Mutating a minibinder against a Planctomycetota guanylate kinase

The target was guanylate kinase from a Planctomycetota bacterium.

Target sequence: MPAARFPAHGPAALFVVLSGPSGAGKSTLMQRFVERYPEFVRCLSVTTRPPRGSEQDGTDYFFVSEEVFAERVENDQLLEHAQVFGKHSYGTPRSFVEQQLTSGRSVIKDVDVQGAFTIRGTFPGALHVFVVPPDRREIERRLRSRGTENEEAIRRRLNEADRELTMWDRYDYLIINREIERAVDDLAVIVAAERLRVRR

Starting minibinder: MKEEIRRALDKLFRRFEENPDNSEEAIEAIEDFAYEYEDEFSYSDLREMNYYYNKAKKKENSPDFRKYFRDALRNFRDIIDR

Computed backbone of the complex, before any changes:
């Protein structure tokens, strides 16, 4: 009988997508994770707005013209994109993600729920991690404590939060962010487990 | 910078409440605010702010505009205060 082929050693390069509701701490989690695990690179967004202050192309964003952005949309070079406030566009560059994964480096990006949903279609191999605050009742308590907002306004905002929270079962993993350093540990556990997963 | 952004948003909020039926002026003001401080927000925050902005903008010619515009301003305040 021929010997079973054993997969080559080495961690799988992962594209990790962090999503979750407002106030979950996704951006902080991503920043702290990359600081602790430098084999991950943060995926920069592409934008049509000009750099401001000390911003540098390739460090803060990939700054491109409207024409280049439109070409990338047309050629499927953005995993997700949106025009914000009717003015500037932002998107997630497919080529950056693919190049990093091919080189053996893992990629992490925080996106909103809509962007994450789009990436599920445009990059099916991405690992989706949903980050939530510790308690839905805490979200409600914070909203009610902010002032004299009327009940209808609070209800509308809770309905939006609930809609996002009920989407959790569409993600691969859930992290409850009670304390940021623990959330970083949880993400590291997820990554370690995924690198051991048998790929089909 | 956080205090400057918060103060600018509070000014926008007060001006809106003084004339809440002028949806064109309100939309222009929130767009100008977002444009002015665009580089102070993460992409994820910008997408969230944009979601609420679009909900309000879809209601620009509706009696419901005031409710959705206030929701957008409250969302922006929440994001700034994080």

All structures and binding changes here came from a model's predictions for each variant, and none was measured.

1. E38P, E48D and Y51A together were predicted to be deleterious. In binder helix 2, Glu38 had formed a salt bridge with target Arg52 and hydrogen bonds to target His88 and Tyr90, which proline cannot make. In helix 3, Asp48 traded a hydrogen bond to target Ser22 for a salt bridge with target Lys26, and Ala51 lost touch with target Glu160. The lost polar contacts probably outweighed the new one.

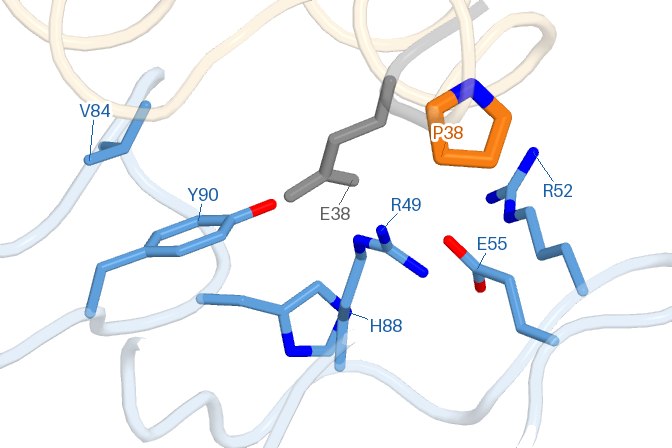
E38P near target Arg52, His88 and Tyr90, with the old side chain in gray, the new one in orange and target residues in blue. Each close-up shows one of several predicted models, with close polar atoms joined by dashes; the text follows the consensus of the predictions, so the two can differ.

2. E31Q with Y37E, both in helix 2, was predicted to be neutral. Gln31 gained a hydrogen bond to the backbone of target Phe85 and lay against target Lys87, while position 37 only grazed target Arg52 with either side chain. The added contacts brought no clear benefit, and the starting design remained the current lead.

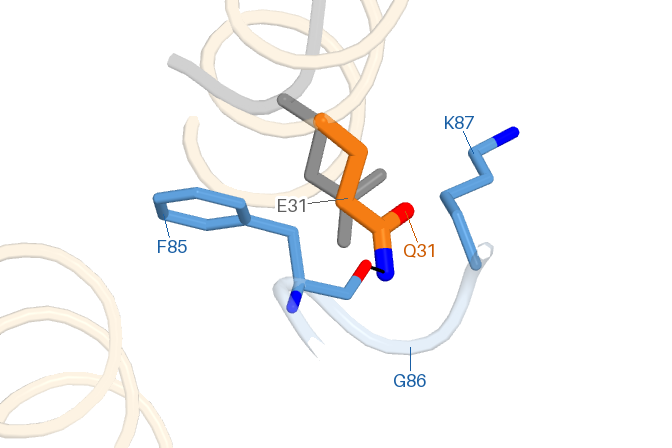
E31Q beside target Phe85, Gly86 and Lys87.

3. With N50S, D64E and N75L, the design was more likely to bind, by the model. Ser50 in helix 3 gave up asparagine's hydrogen bond to the backbone of target Gln83, kept the one to Phe85, and rested against both Val84 and Phe85. Nearby, binder Tyr43 and Ser44 gained hydrogen bonds to the target backbone. In helix 4, Glu64 made no lasting contact and Leu75 only brushed target Arg157. The smaller serine may have let helix 3 settle better, though its effect was not isolated. All three mutations entered the current lead.

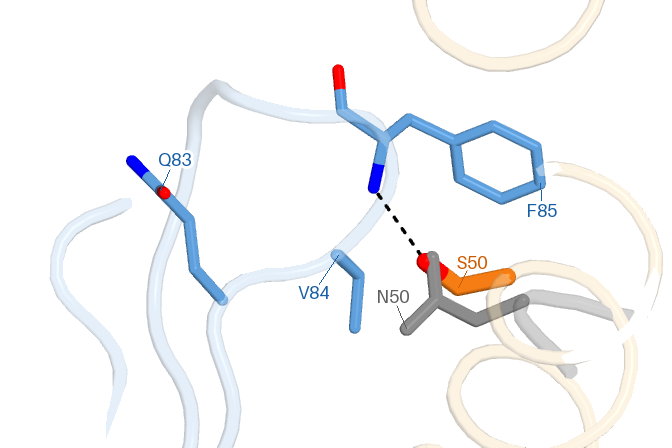
N50S next to target Gln83, Val84 and Phe85.

4. S42P, K55M and K67S left the binder less likely to bind, by the model. Loop residue Pro42 touched target Ser27, and Ser67 in helix 4 hydrogen-bonded to target Arg156. However, uncharged Met55 in helix 3 lost the salt bridge to target Glu160, and binder Tyr43 and Ser44 lost their new bonds to the target backbone. A rigid proline just before those two residues may have disturbed them.

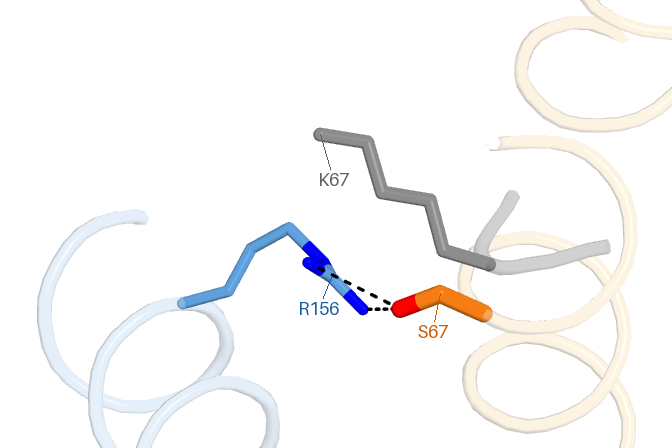
K67S beside target Arg156.

5. The helix 3 mutations Y43E, R47I and Y52A were predicted to be deleterious as a set. Glu43 found target Ser45 and Lys109 but lost tyrosine's hydrogen bond to target Glu80. Ile47 still touched target Ala82 and Asp112, without arginine's salt bridges to Glu80 and Asp112, and Ala52 no longer reached target Glu160. Removing a positive charge and adding a negative one probably suited this acidic patch poorly.

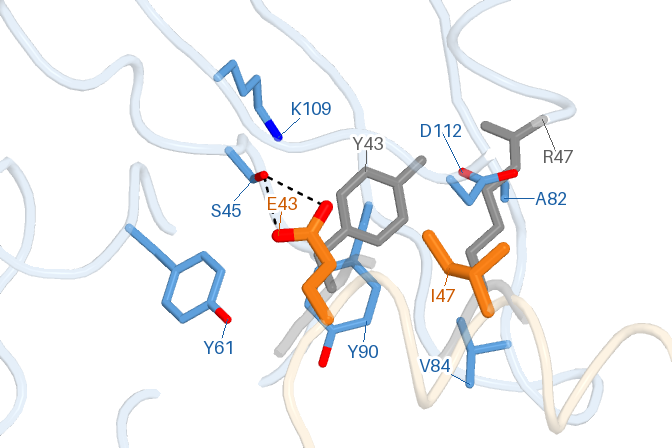
Y43E and R47I among target Ser45, Ala82, Tyr90, Lys109 and Asp112.

6. Pairing D39K with S50V made the design much less likely to bind, by the model. Lys39 in helix 2 replaced a salt bridge to target Arg52 with a like charge beside it. Val50 still sat against target Val84 and Phe85 but lost the hydrogen bond to the Phe85 backbone. Both asparagine and serine had made that bond, suggesting that a polar side chain belongs here, although the charge reversal could also explain the drop.

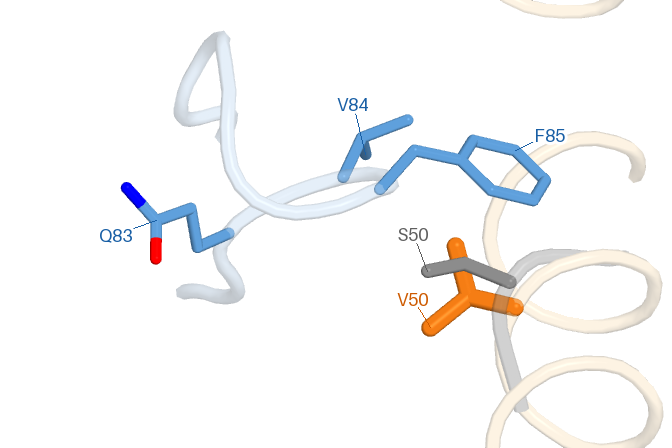
S50V against target Val84 and Phe85.

7. S44A, E48D and Y53I, all in helix 3, were predicted to be strongly deleterious. Binder Ser44 had hydrogen-bonded to target Lys26 and the Asp112 backbone, whereas alanine, lacking the hydroxyl, held no steady contact. The shorter Asp48 hardly reached target Ser22. Ile53 stayed against target Phe85, but binder Ser50 lost its bond there, so the helix seems to have loosened at several points.

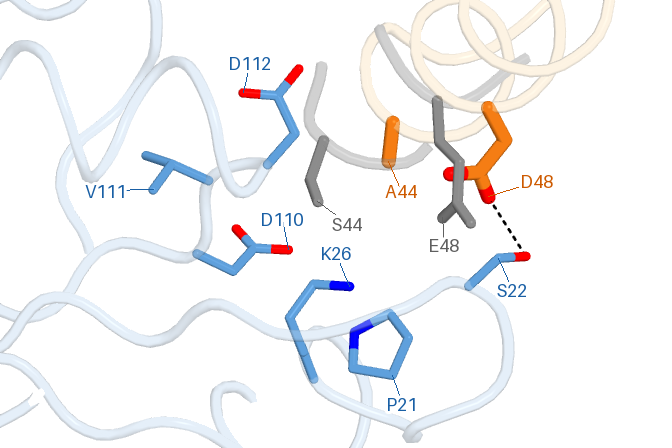
S44A and E48D near target Ser22, Lys26, Val111 and Asp112.

8. The design carrying L46D and E48M was far less likely to bind, by the model. In the current lead, these helix 3 positions had lain against target Tyr90 and hydrogen-bonded to the backbone of target Ser22, respectively. The model could not place the variant reliably, so its contacts are unknown. Putting a charge where leucine met an aromatic ring is one plausible cause.

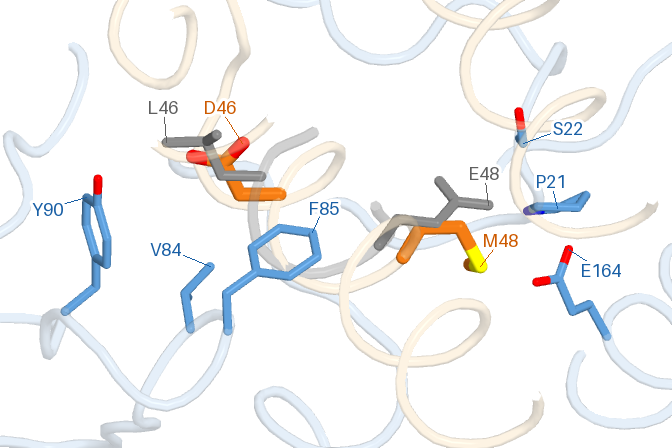
L46D and E48M, with target Ser22, Val84, Phe85 and Tyr90.

9. E38G plus D39L was also predicted to be strongly deleterious. Gly38 lost all of glutamate's steady contacts, and Leu39 leaned on target Arg49 and Arg52 with no charge to offer them. Both salt bridges from helix 2 to Arg52 were therefore gone. Glycine may also have destabilized the helix.

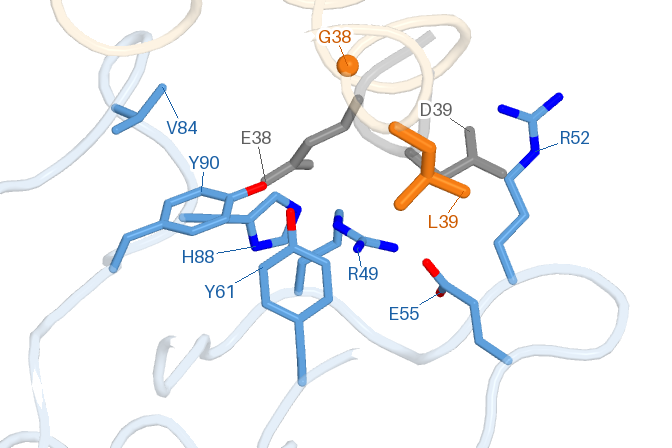
E38G and D39L facing target Arg49, Arg52, His88 and Tyr90.

10. Y51R with R82S was predicted to be beneficial. Position 51 in helix 3 only skimmed target Gln114 before and after, and the binder's last residue barely met target Gly23 as either arginine or serine. Binder Arg74 actually lost a salt bridge to target Glu149, so the contacts do not explain the gain. Both mutations joined the current lead.

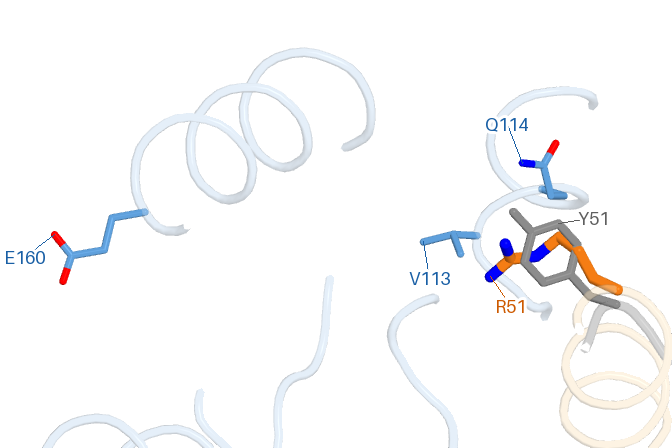
Y51R near target Val113, Gln114 and Glu160.

11. By the model, A34E and L46T made binding much less likely. Glu34 in helix 2 still touched target Phe85, now placing a charge beside its nonpolar ring. The smaller, more polar Thr46 met target Val84 instead of Tyr90, and binder Glu38 lost its hold on target His88. Either mutation could have spoiled the fit around these aromatic residues.

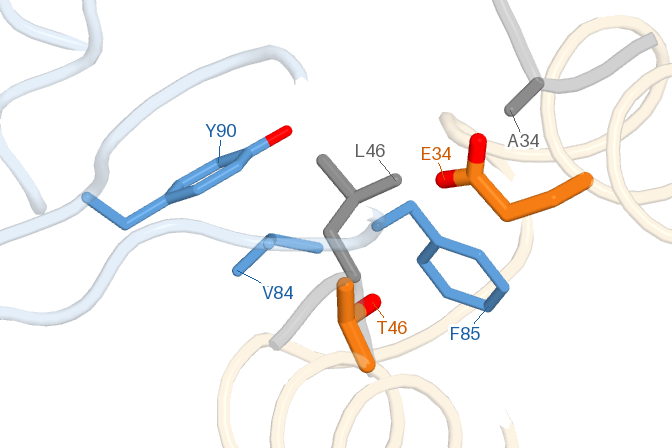
A34E and L46T around target Val84, Phe85 and Tyr90.

12. The combination of E36D, F41W and Y43W was predicted to be deleterious. Asp36 in helix 2 kept its backbone hydrogen bond to target Arg52, and loop residue 41 still only brushed target Tyr61. Trp43 retained a hydrogen bond to target Glu80 but lost those to the backbone of target Ala82 and Tyr90. Tyrosine's smaller ring and hydroxyl appear to match this site better.

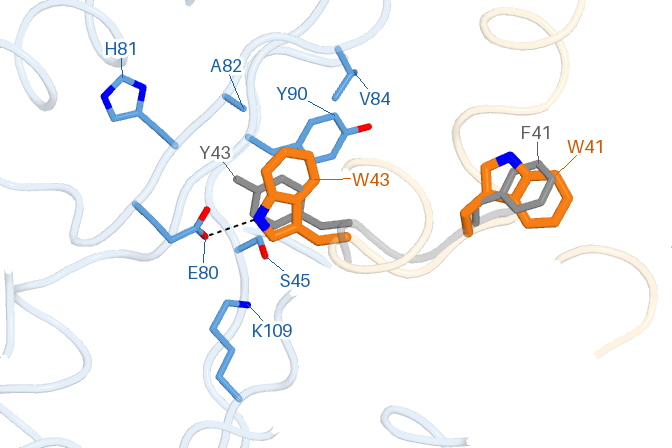
F41W and Y43W, with target Glu80, Ala82, Val84 and Tyr90.

13. With Y35E, D45S and R47I, the binder was less likely to bind, by the model. Glu35 in helix 2 gained a salt bridge to target Lys87 but left His88, while Ser45 in helix 3 lost aspartate's hydrogen bond to target Ser22. As in trial 5, Ile47 gave up the salt bridges to target Glu80 and Asp112, which again suggests that this position needs its positive charge.

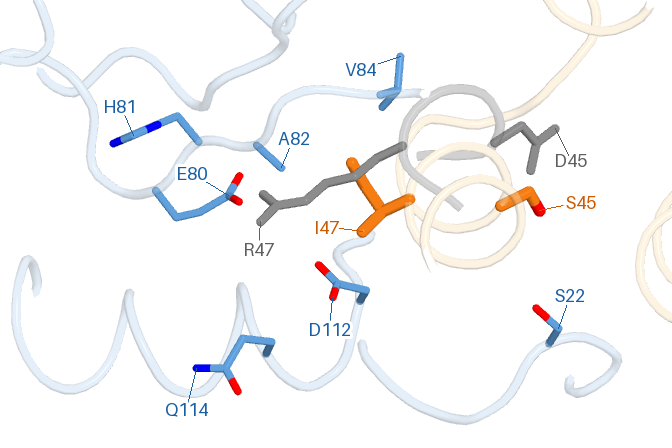
D45S and R47I near target Ser22, Glu80, Ala82 and Asp112.

14. E36L and E38D were together predicted to be deleterious. Leu36 lost the backbone hydrogen bond to target Arg52. Asp38 paired with target Arg49 and Arg52 but no longer bonded to His88 or Tyr90, and binder Asp39 lost its own salt bridge. Charge alone was apparently not enough at position 38, where glutamate's extra reach seems to matter.

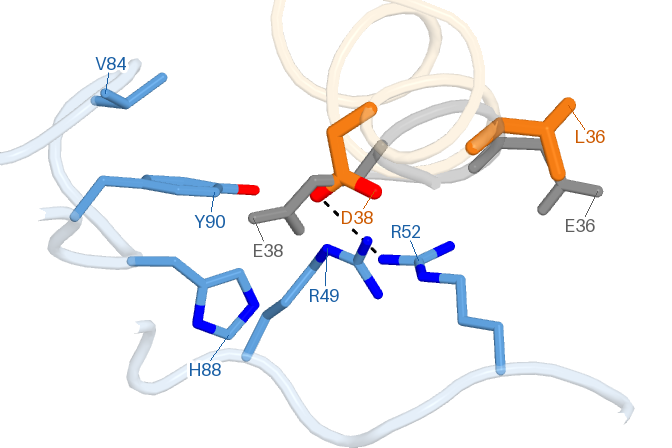
E36L and E38D, with target Arg49, Arg52, His88 and Tyr90.

15. A design with E38Y and L46I was far less likely to bind, by the model. Tyr38 lay against target Arg49 with none of glutamate's polar bonds. Ile46 touched target Phe85 in place of Tyr90, hinting that leucine's shape matters as well as its nonpolar character, though the two mutations were not tested separately.

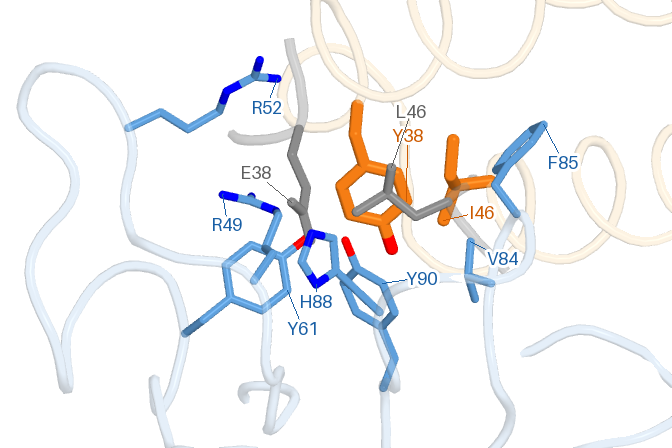
E38Y and L46I among target Arg49, Phe85, His88 and Tyr90.

16. M49I with F76M was predicted to be strongly deleterious. Ile49 in helix 3 kept its contact with target Phe85, but Met76 in helix 4 lost the one phenylalanine had made. Binder Tyr43 and Ser44 also lost hydrogen bonds to the target backbone. The mutations probably reshaped the nonpolar cradle around Phe85, and new salt bridges to target Lys87 and Glu164 did not compensate.

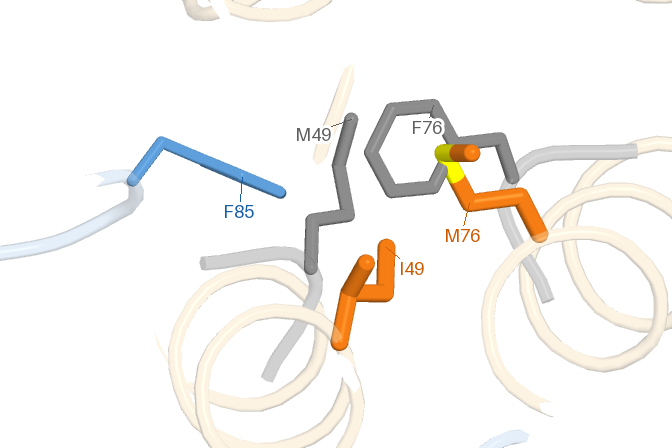
M49I and F76M beside target Phe85.

The best design overall came from trial 10 and carried N50S, Y51R, D64E, N75L and R82S. It was much more likely to bind than the starting design, by the model, and its interface was predicted with confidence.

Final sequence: MKEEIRRALDKLFRRFEENPDNSEEAIEAIEDFAYEYEDEFSYSDLREMSRYYNKAKKKENSPEFRKYFRDALRLFRDIIDS

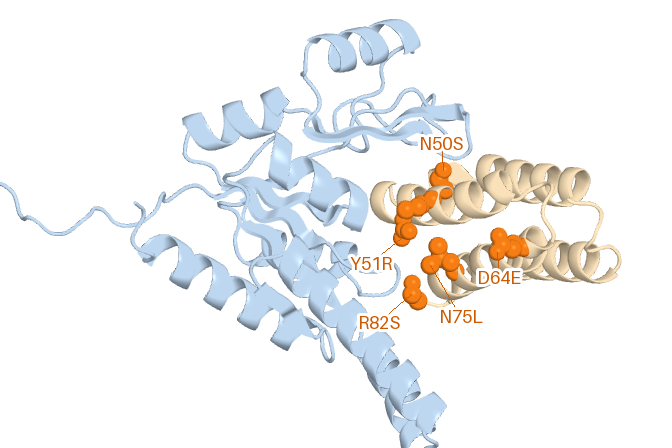
The whole final complex, with the target in pale blue, the binder in pale orange and side chains that differ from the start as orange spheres.

Since every trial combined mutations, the preferences at single positions are inferences. The predictions favor a binder that holds the target mainly through helices 2 and 3. Facing target Arg52, they favor acids at binder positions 38 and 39, with Glu38 long enough to reach target His88 and Tyr90 too. At target Glu80 and Asp112, they favor binder Arg47 for charge, with Tyr43 and Ser44 as hydrogen-bonding partners. Binder Asp45 and Glu48 supply polar contacts to target Ser22.

Around target Phe85, the predictions favor a nonpolar cradle of binder Ala34, Met49, Tyr53 and Phe76, plus a small polar residue such as Ser50 to bond with the target backbone. Binder Leu46 appears best suited to target Tyr90.

The predictions argue against replacing Glu38, Tyr43 or Leu46 even with similar residues, removing the charge at 39 or 47, or adding charge beside the target's aromatic rings. New salt bridges at the edges did not rescue variants that lost these central contacts.